Researcher: The target is a YCII-related domain-containing protein from Alphaproteobacteria.

Target sequence: MTRWVVIFKDTADMLDVRARKDLRDEHVAYAKKHPELLIGGGLKPETDEDFCGALWVVEVATKAEVEELVANDPFYFPAHREFEIFTWGKLLEDQSATL

Starting minibinder sequence: SVKTTIKLLKKALENVKEAIKYVKGHPDKLKEIKKIAEEAMKAPDSEIKDKIPKLEKLVKLAQEVAKEDPSGVHLLIAANAVAFYVQKLKKQYQ

All structures and binding effects here are computed, not measured.

Should the binder substitution Leu76 to Phe, in helix 4, be avoided?

Modeller: Yes, predicted binding drops. Leucine rests against the target's Phe77, and phenylalanine keeps that contact while also reaching the target's Arg20. The contacts don't explain why it fares worse, and the starting design remains the running best.

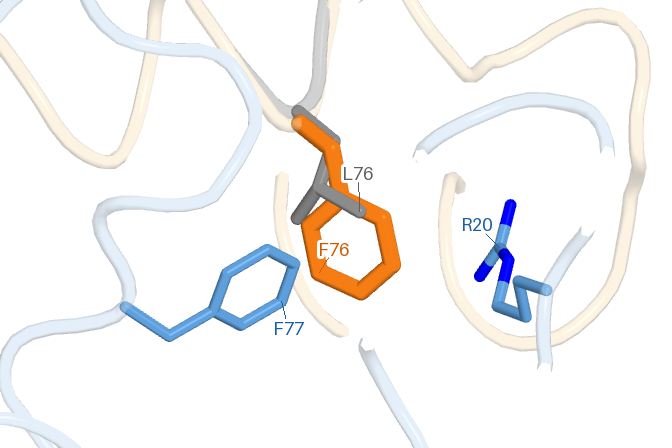
Binder Leu76 to Phe, with the old side chain gray, the new one orange, and target Arg20 and Phe77 blue. These views use one predicted model apiece and draw its polar contacts as dashes; the discussion ignores those that don't recur across predictions.

Researcher: What do you predict for target engagement with Val73 to Ile, in the same helix?

Modeller: Probably stronger engagement. Valine lies against the target's Asp22 and Leu23, and isoleucine, larger by a methylene, extends to Glu26 as well. Elsewhere, binder Ala81 settles against target Ala71. Fuller packing may account for the gain, and this design becomes the running best.

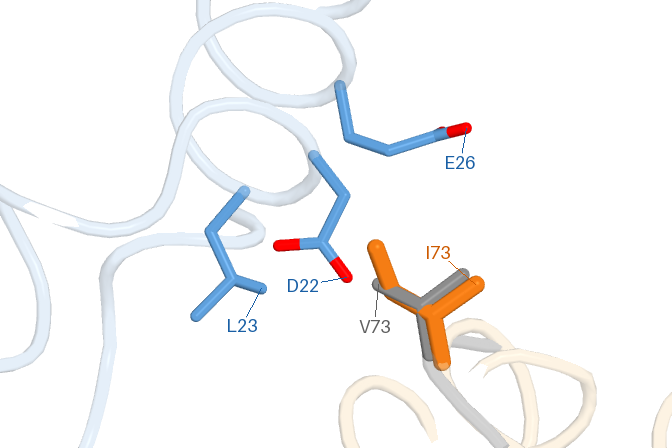
Binder Val73 to Ile, beside target Asp22, Leu23 and Glu26.

Researcher: We are deciding which designs to keep, so should Gln87 to Met, also in helix 4, bind worse than the running best?

Modeller: No, it is predicted to bind better. Glutamine has no lasting contact with the target, whereas methionine meets the target's Pro78. A flexible, nonpolar side chain plausibly suits the proline ring better than an amide does. Met87 is carried forward with Ile73.

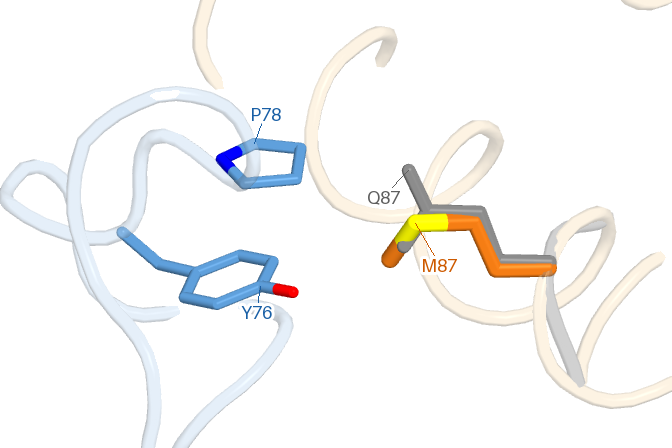
Binder Gln87 to Met, near target Tyr76 and Pro78.

Researcher: Does Ala81 to Gly, in helix 4, hurt binding?

Modeller: Yes, it hurts predicted binding. Alanine's methyl group sits against the target's Ala71, which glycine only grazes. Losing that packing may be the cost, along with glycine's tendency to loosen a helix. The binder keeps Ala81.

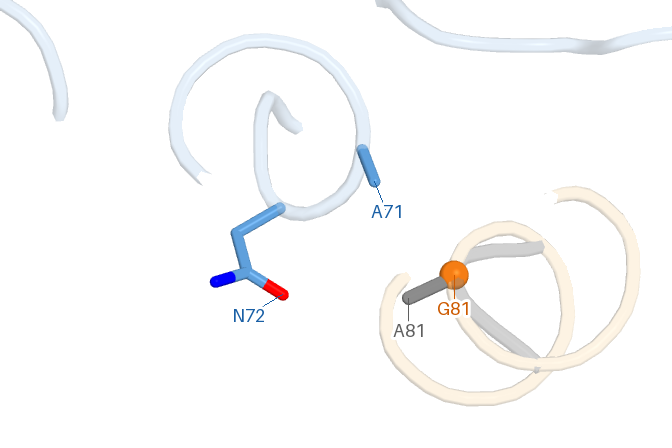
Binder Ala81 to Gly, with target Ala71 and Asn72.

Researcher: Would Phe84 to Ile, a turn further along, likely compromise the binder's hold?

Modeller: Yes, severely, according to the prediction. The phenylalanine ring nestles among the target's Glu67, Ala71, Tyr76 and Phe83. With isoleucine, no reliable bound arrangement emerges, so its contacts are unknown. I infer that a shorter, branched side chain cannot replace the broad ring.

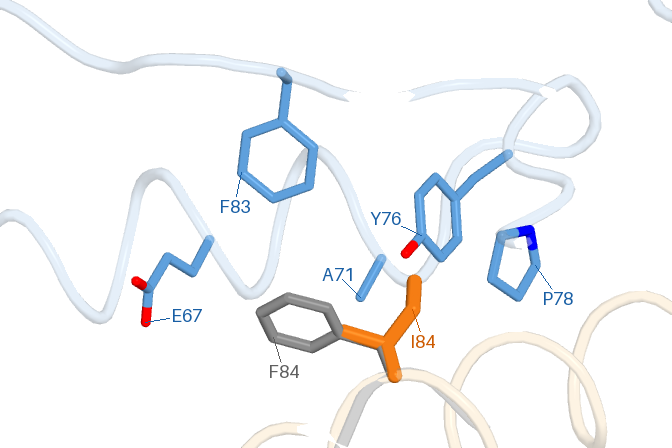
Binder Phe84 to Ile, overlaid on the earlier design's pose, among target Glu67, Ala71, Tyr76, Pro78 and Phe83.

Researcher: Should the neighbouring substitution Tyr85 to His be avoided?

Modeller: Yes, computed binding falls. Tyrosine leans on the target's Ala71, while histidine instead hydrogen-bonds to its Glu68. Binder Lys11 loses its salt bridge to that glutamate, and packing disappears between binder His74 and target Glu26 and between binder Ala81 and target Ala71. The new bond apparently doesn't repay those losses, so Tyr85 stays.

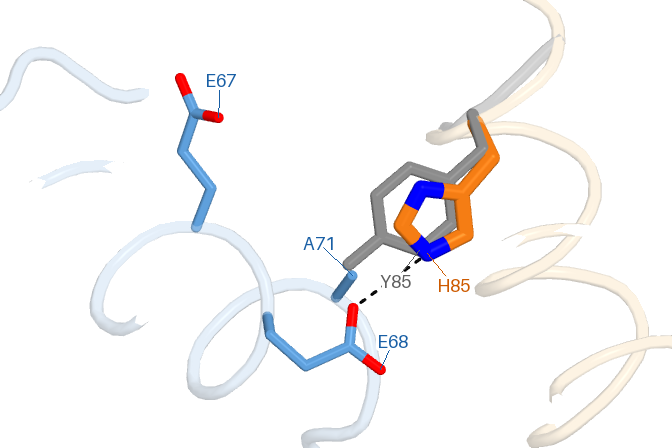
Binder Tyr85 to His, beside target Glu67, Glu68 and Ala71.

Researcher: Predict the consequence of Ala81 to Ile for target engagement.

Modeller: Probably much weaker engagement. Isoleucine contacts the target's Asn72 in place of Ala71. Binder Asn80 picks up target Phe77, but the binder's Lys11 salt bridge goes, and its His74 and Phe84 stop packing against target Glu26 and Glu67, respectively. The extra bulk seems to shift how the helix sits.

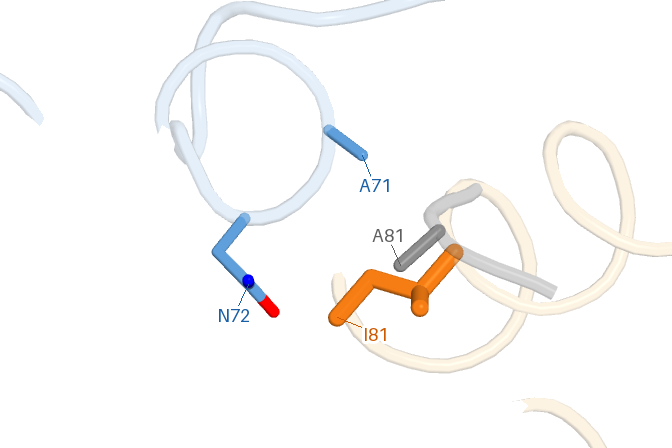
Binder Ala81 to Ile, with target Ala71 and Asn72.

Researcher: Should the design with Asn80 to Tyr, in helix 4, bind worse than the running best?

Modeller: Yes, it is expected to bind far worse. Asparagine hydrogen-bonds to the backbone of target Tyr76 and lies against that residue and Pro78. Tyrosine touches both, plus target Phe77, but lacks the hydrogen bond. Binder Ile77 also parts from target Glu26, and binder Met87 from target Pro78. A larger surface seems a poor exchange for a well-placed amide.

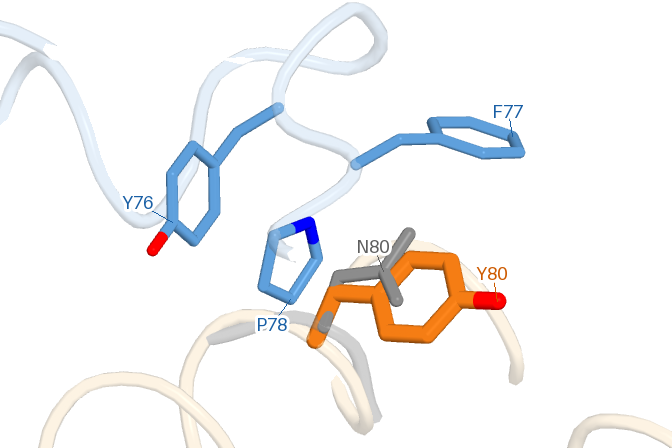
Binder Asn80 to Tyr, alongside target Tyr76, Phe77 and Pro78.

Researcher: Does Asn15 to Ser, over in helix 1, hurt binding?

Modeller: No, predicted binding is essentially unchanged. Asparagine only brushes the target's Asn72, and serine makes no persistent contact, so there is probably little to lose. The running best keeps Asn15.

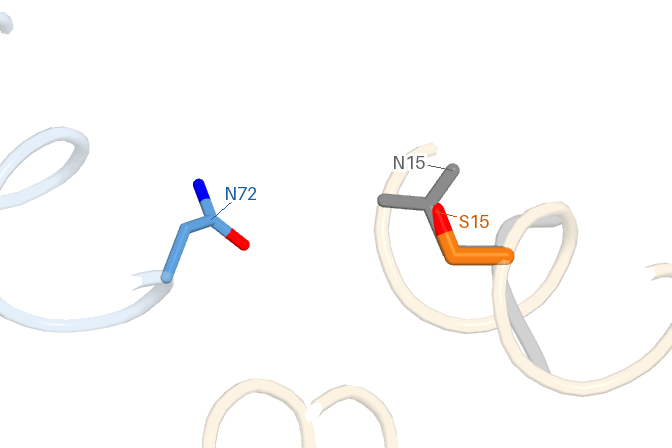
Binder Asn15 to Ser, near target Asn72.

Researcher: Would Phe84 to Asn likely compromise the hold on the target?

Modeller: Yes, the modelled hold weakens greatly. Asparagine still touches the target's Ala71 and Tyr76, even hydrogen-bonding to the latter, but no longer reaches Glu67 or Phe83. The binder's His74 and Ile77 lose their packing against target Glu26, as does its Asn80 against target Tyr76. A small polar group probably leaves this largely nonpolar patch underfilled.

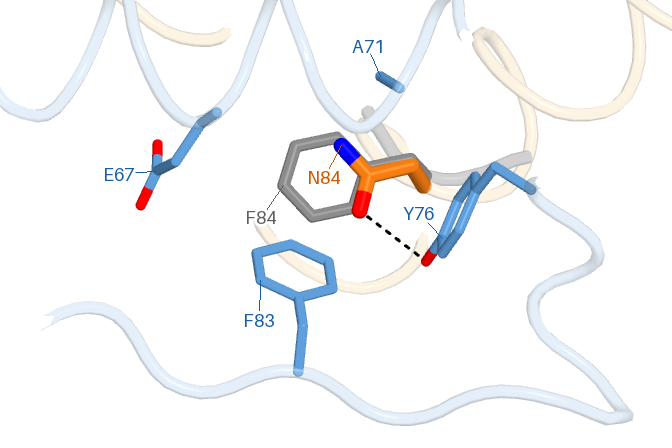
Binder Phe84 to Asn, among target Glu67, Ala71, Tyr76 and Phe83.

Researcher: Should Ala81 to Gln be avoided?

Modeller: Yes, predicted binding drops sharply. Like isoleucine, glutamine trades the target's Ala71 for Asn72. Binder Ile77 gains contact with target Leu23, and binder Asn80 with target Phe77, without rescuing the design. Since polar and nonpolar replacements both suffer, size looks like the problem.

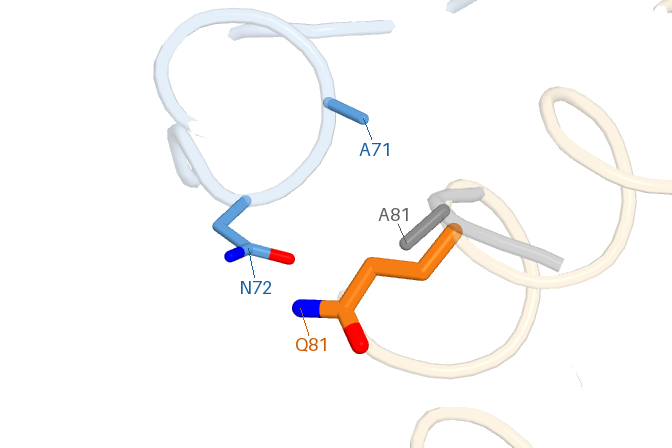
Binder Ala81 to Gln, with target Ala71 and Asn72.

Researcher: What consequence do you predict for Phe84 to Tyr?

Modeller: Probably no change in engagement. Tyrosine preserves the ring's contacts with the target's Ala71, Tyr76 and Phe83, though not Glu67, and binder Asn80 stops packing against target Tyr76. That suggests the aromatic ring is what matters and the hydroxyl is merely tolerated. Phe84 stays in the running best.

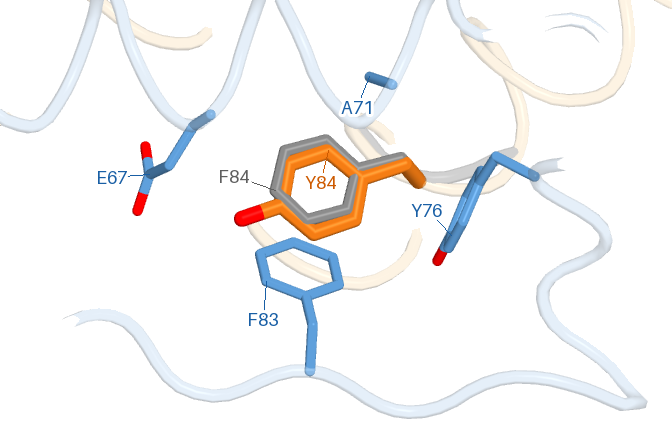
Binder Phe84 to Tyr, among target Glu67, Ala71, Tyr76 and Phe83.

Researcher: Should the design with Lys11 to Arg, in helix 1, bind worse than the running best?

Modeller: No, it is predicted to bind about the same. Both side chains form a salt bridge with the target's Glu68, and arginine also lies against it. The positive charge seems sufficient, and Lys11 is retained.

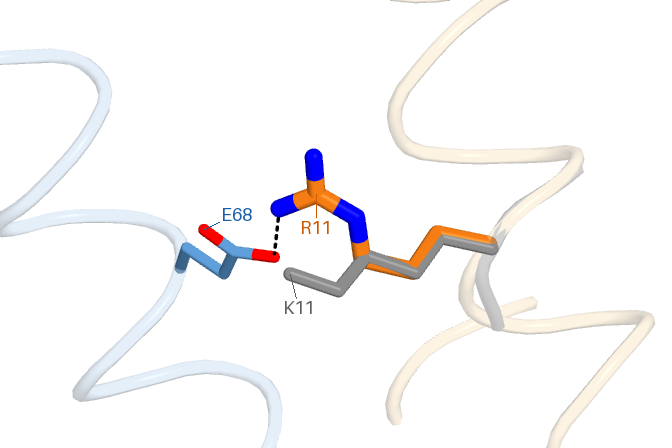
Binder Lys11 to Arg, beside target Glu68.

Researcher: Does Asn80 to Val hurt binding?

Modeller: Yes, it badly hurts predicted binding, and the binder cannot be placed on the target with confidence. Valine's side chain cannot make asparagine's hydrogen bond to the backbone of target Tyr76. Together with the tyrosine result at this position, that points to the bond as an anchor.

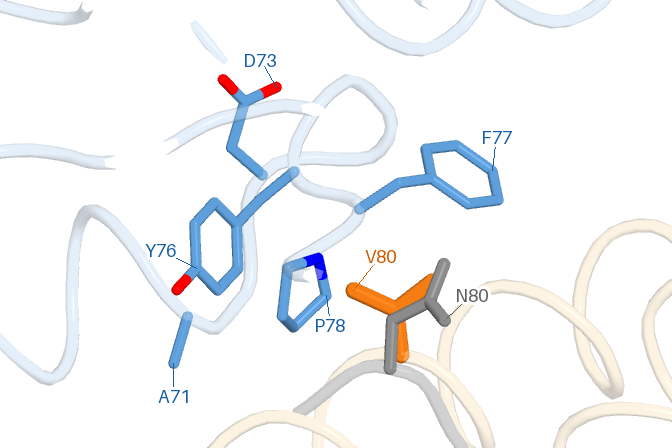
Binder Asn80 to Val, with target Ala71, Asp73, Tyr76, Phe77 and Pro78.

Researcher: Would Ile73 to Asn likely compromise the binder's hold?

Modeller: Yes, the hold is expected to loosen. Asparagine hydrogen-bonds to the target's Arg20 and Asp22 and still touches Leu23, but gives up isoleucine's packing against Asp22 and Glu26. Binder His74 and Ile77 also stop packing against that glutamate. Surface hydrogen bonds compete with water, which may be why they don't compensate. Ile73 stays.

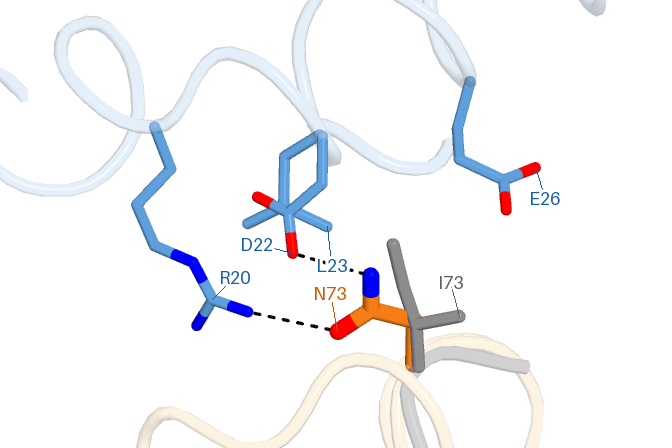
Binder Ile73 to Asn, beside target Arg20, Asp22, Leu23 and Glu26.

Researcher: Should Leu8 to Tyr, in helix 1, be avoided?

Modeller: No, it boosts predicted binding. Leucine hardly reaches the target's Glu68, whereas tyrosine lies against both Ala64 and Glu68 on a target helix. The longer side chain probably spans a gap that leucine leaves open. Tyr8 joins Ile73 and Met87 in the running best.

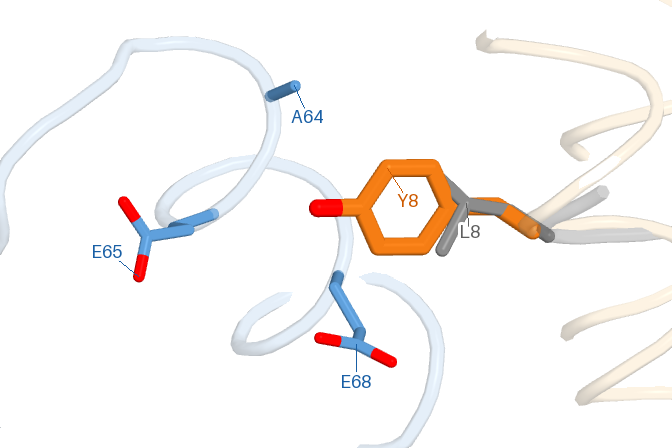
Binder Leu8 to Tyr, near target Ala64, Glu65 and Glu68.

Researcher: Predict the consequence of Ala81 to Tyr for target engagement.

Modeller: Probably far weaker engagement. Alanine fits against the target's Ala71, but the tyrosine design yields no trustworthy bound structure. Crowding is a reasonable inference, given how isoleucine and glutamine fare here.

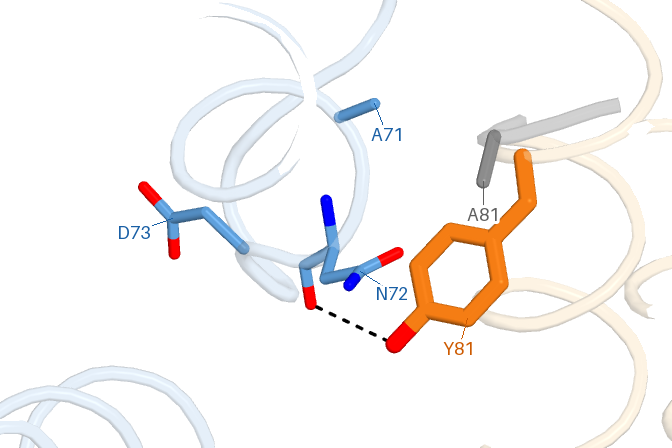
Binder Ala81 to Tyr, with target Ala71, Asn72 and Asp73.

Researcher: Should the design with Phe84 to Val bind worse than the running best?

Modeller: Yes, far worse in the prediction, and its placement on the target is too uncertain to read contacts from. Like isoleucine, valine branches close to the backbone and presumably cannot cover the target's Ala71, Tyr76 and Phe83 as a ring does. The binder keeps Phe84.

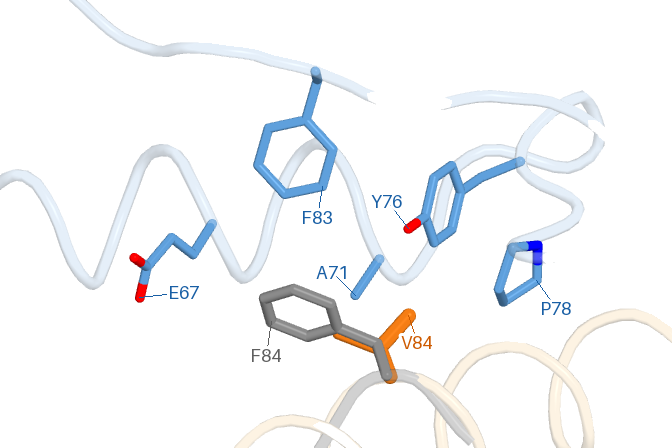
Binder Phe84 to Val, among target Glu67, Ala71, Tyr76, Pro78 and Phe83.

Researcher: Which design is best overall?

Modeller: The one combining Val73 to Ile, Gln87 to Met and Leu8 to Tyr. It is predicted to bind far better than the start, with a confidently modelled interface.

Its sequence is: SVKTTIKYLKKALENVKEAIKYVKGHPDKLKEIKKIAEEAMKAPDSEIKDKIPKLEKLVKLAQEVAKEDPSGIHLLIAANAVAFYVMKLKKQYQ

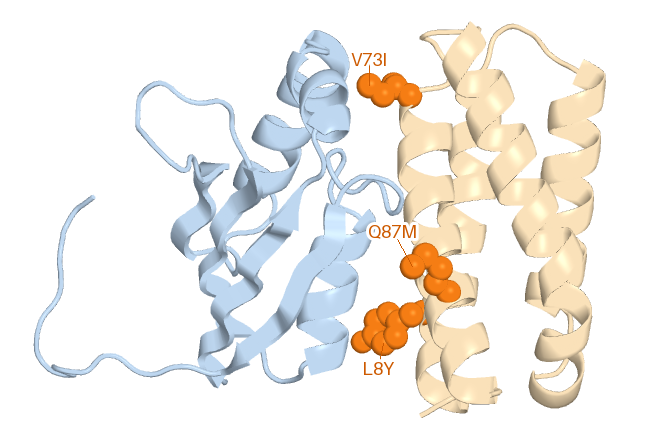
The whole final complex, with the target pale blue, the binder pale orange, and side chains that differ from the start as orange spheres.

Researcher: What does this target want from a binder?

Modeller: The predictions favor an interface carried by helix 4, especially binder positions 80, 81 and 84. Position 80 prefers asparagine, which bonds to the backbone of target Tyr76. Position 81 prefers alanine against target Ala71, with glycine apparently too small and the larger replacements too bulky. Position 84 needs an aromatic ring, phenylalanine or tyrosine, against target Tyr76 and Phe83.

Around that core, they favor added packing from binder Ile73 near target Leu23 and from binder Tyr8 against target Ala64 and Glu68. Binder Met87 is favored too, although its contact with target Pro78 is not a steady feature of the final model. Binder Lys11 and Lys88 pair with target Glu68 and Glu67, respectively, and arginine serves about equally at position 11.

The predictions argue against bulk at binder position 81, losing the ring at 84 or the amide at 80, phenylalanine at 76, and trading packing for new hydrogen bonds at 73 or 85.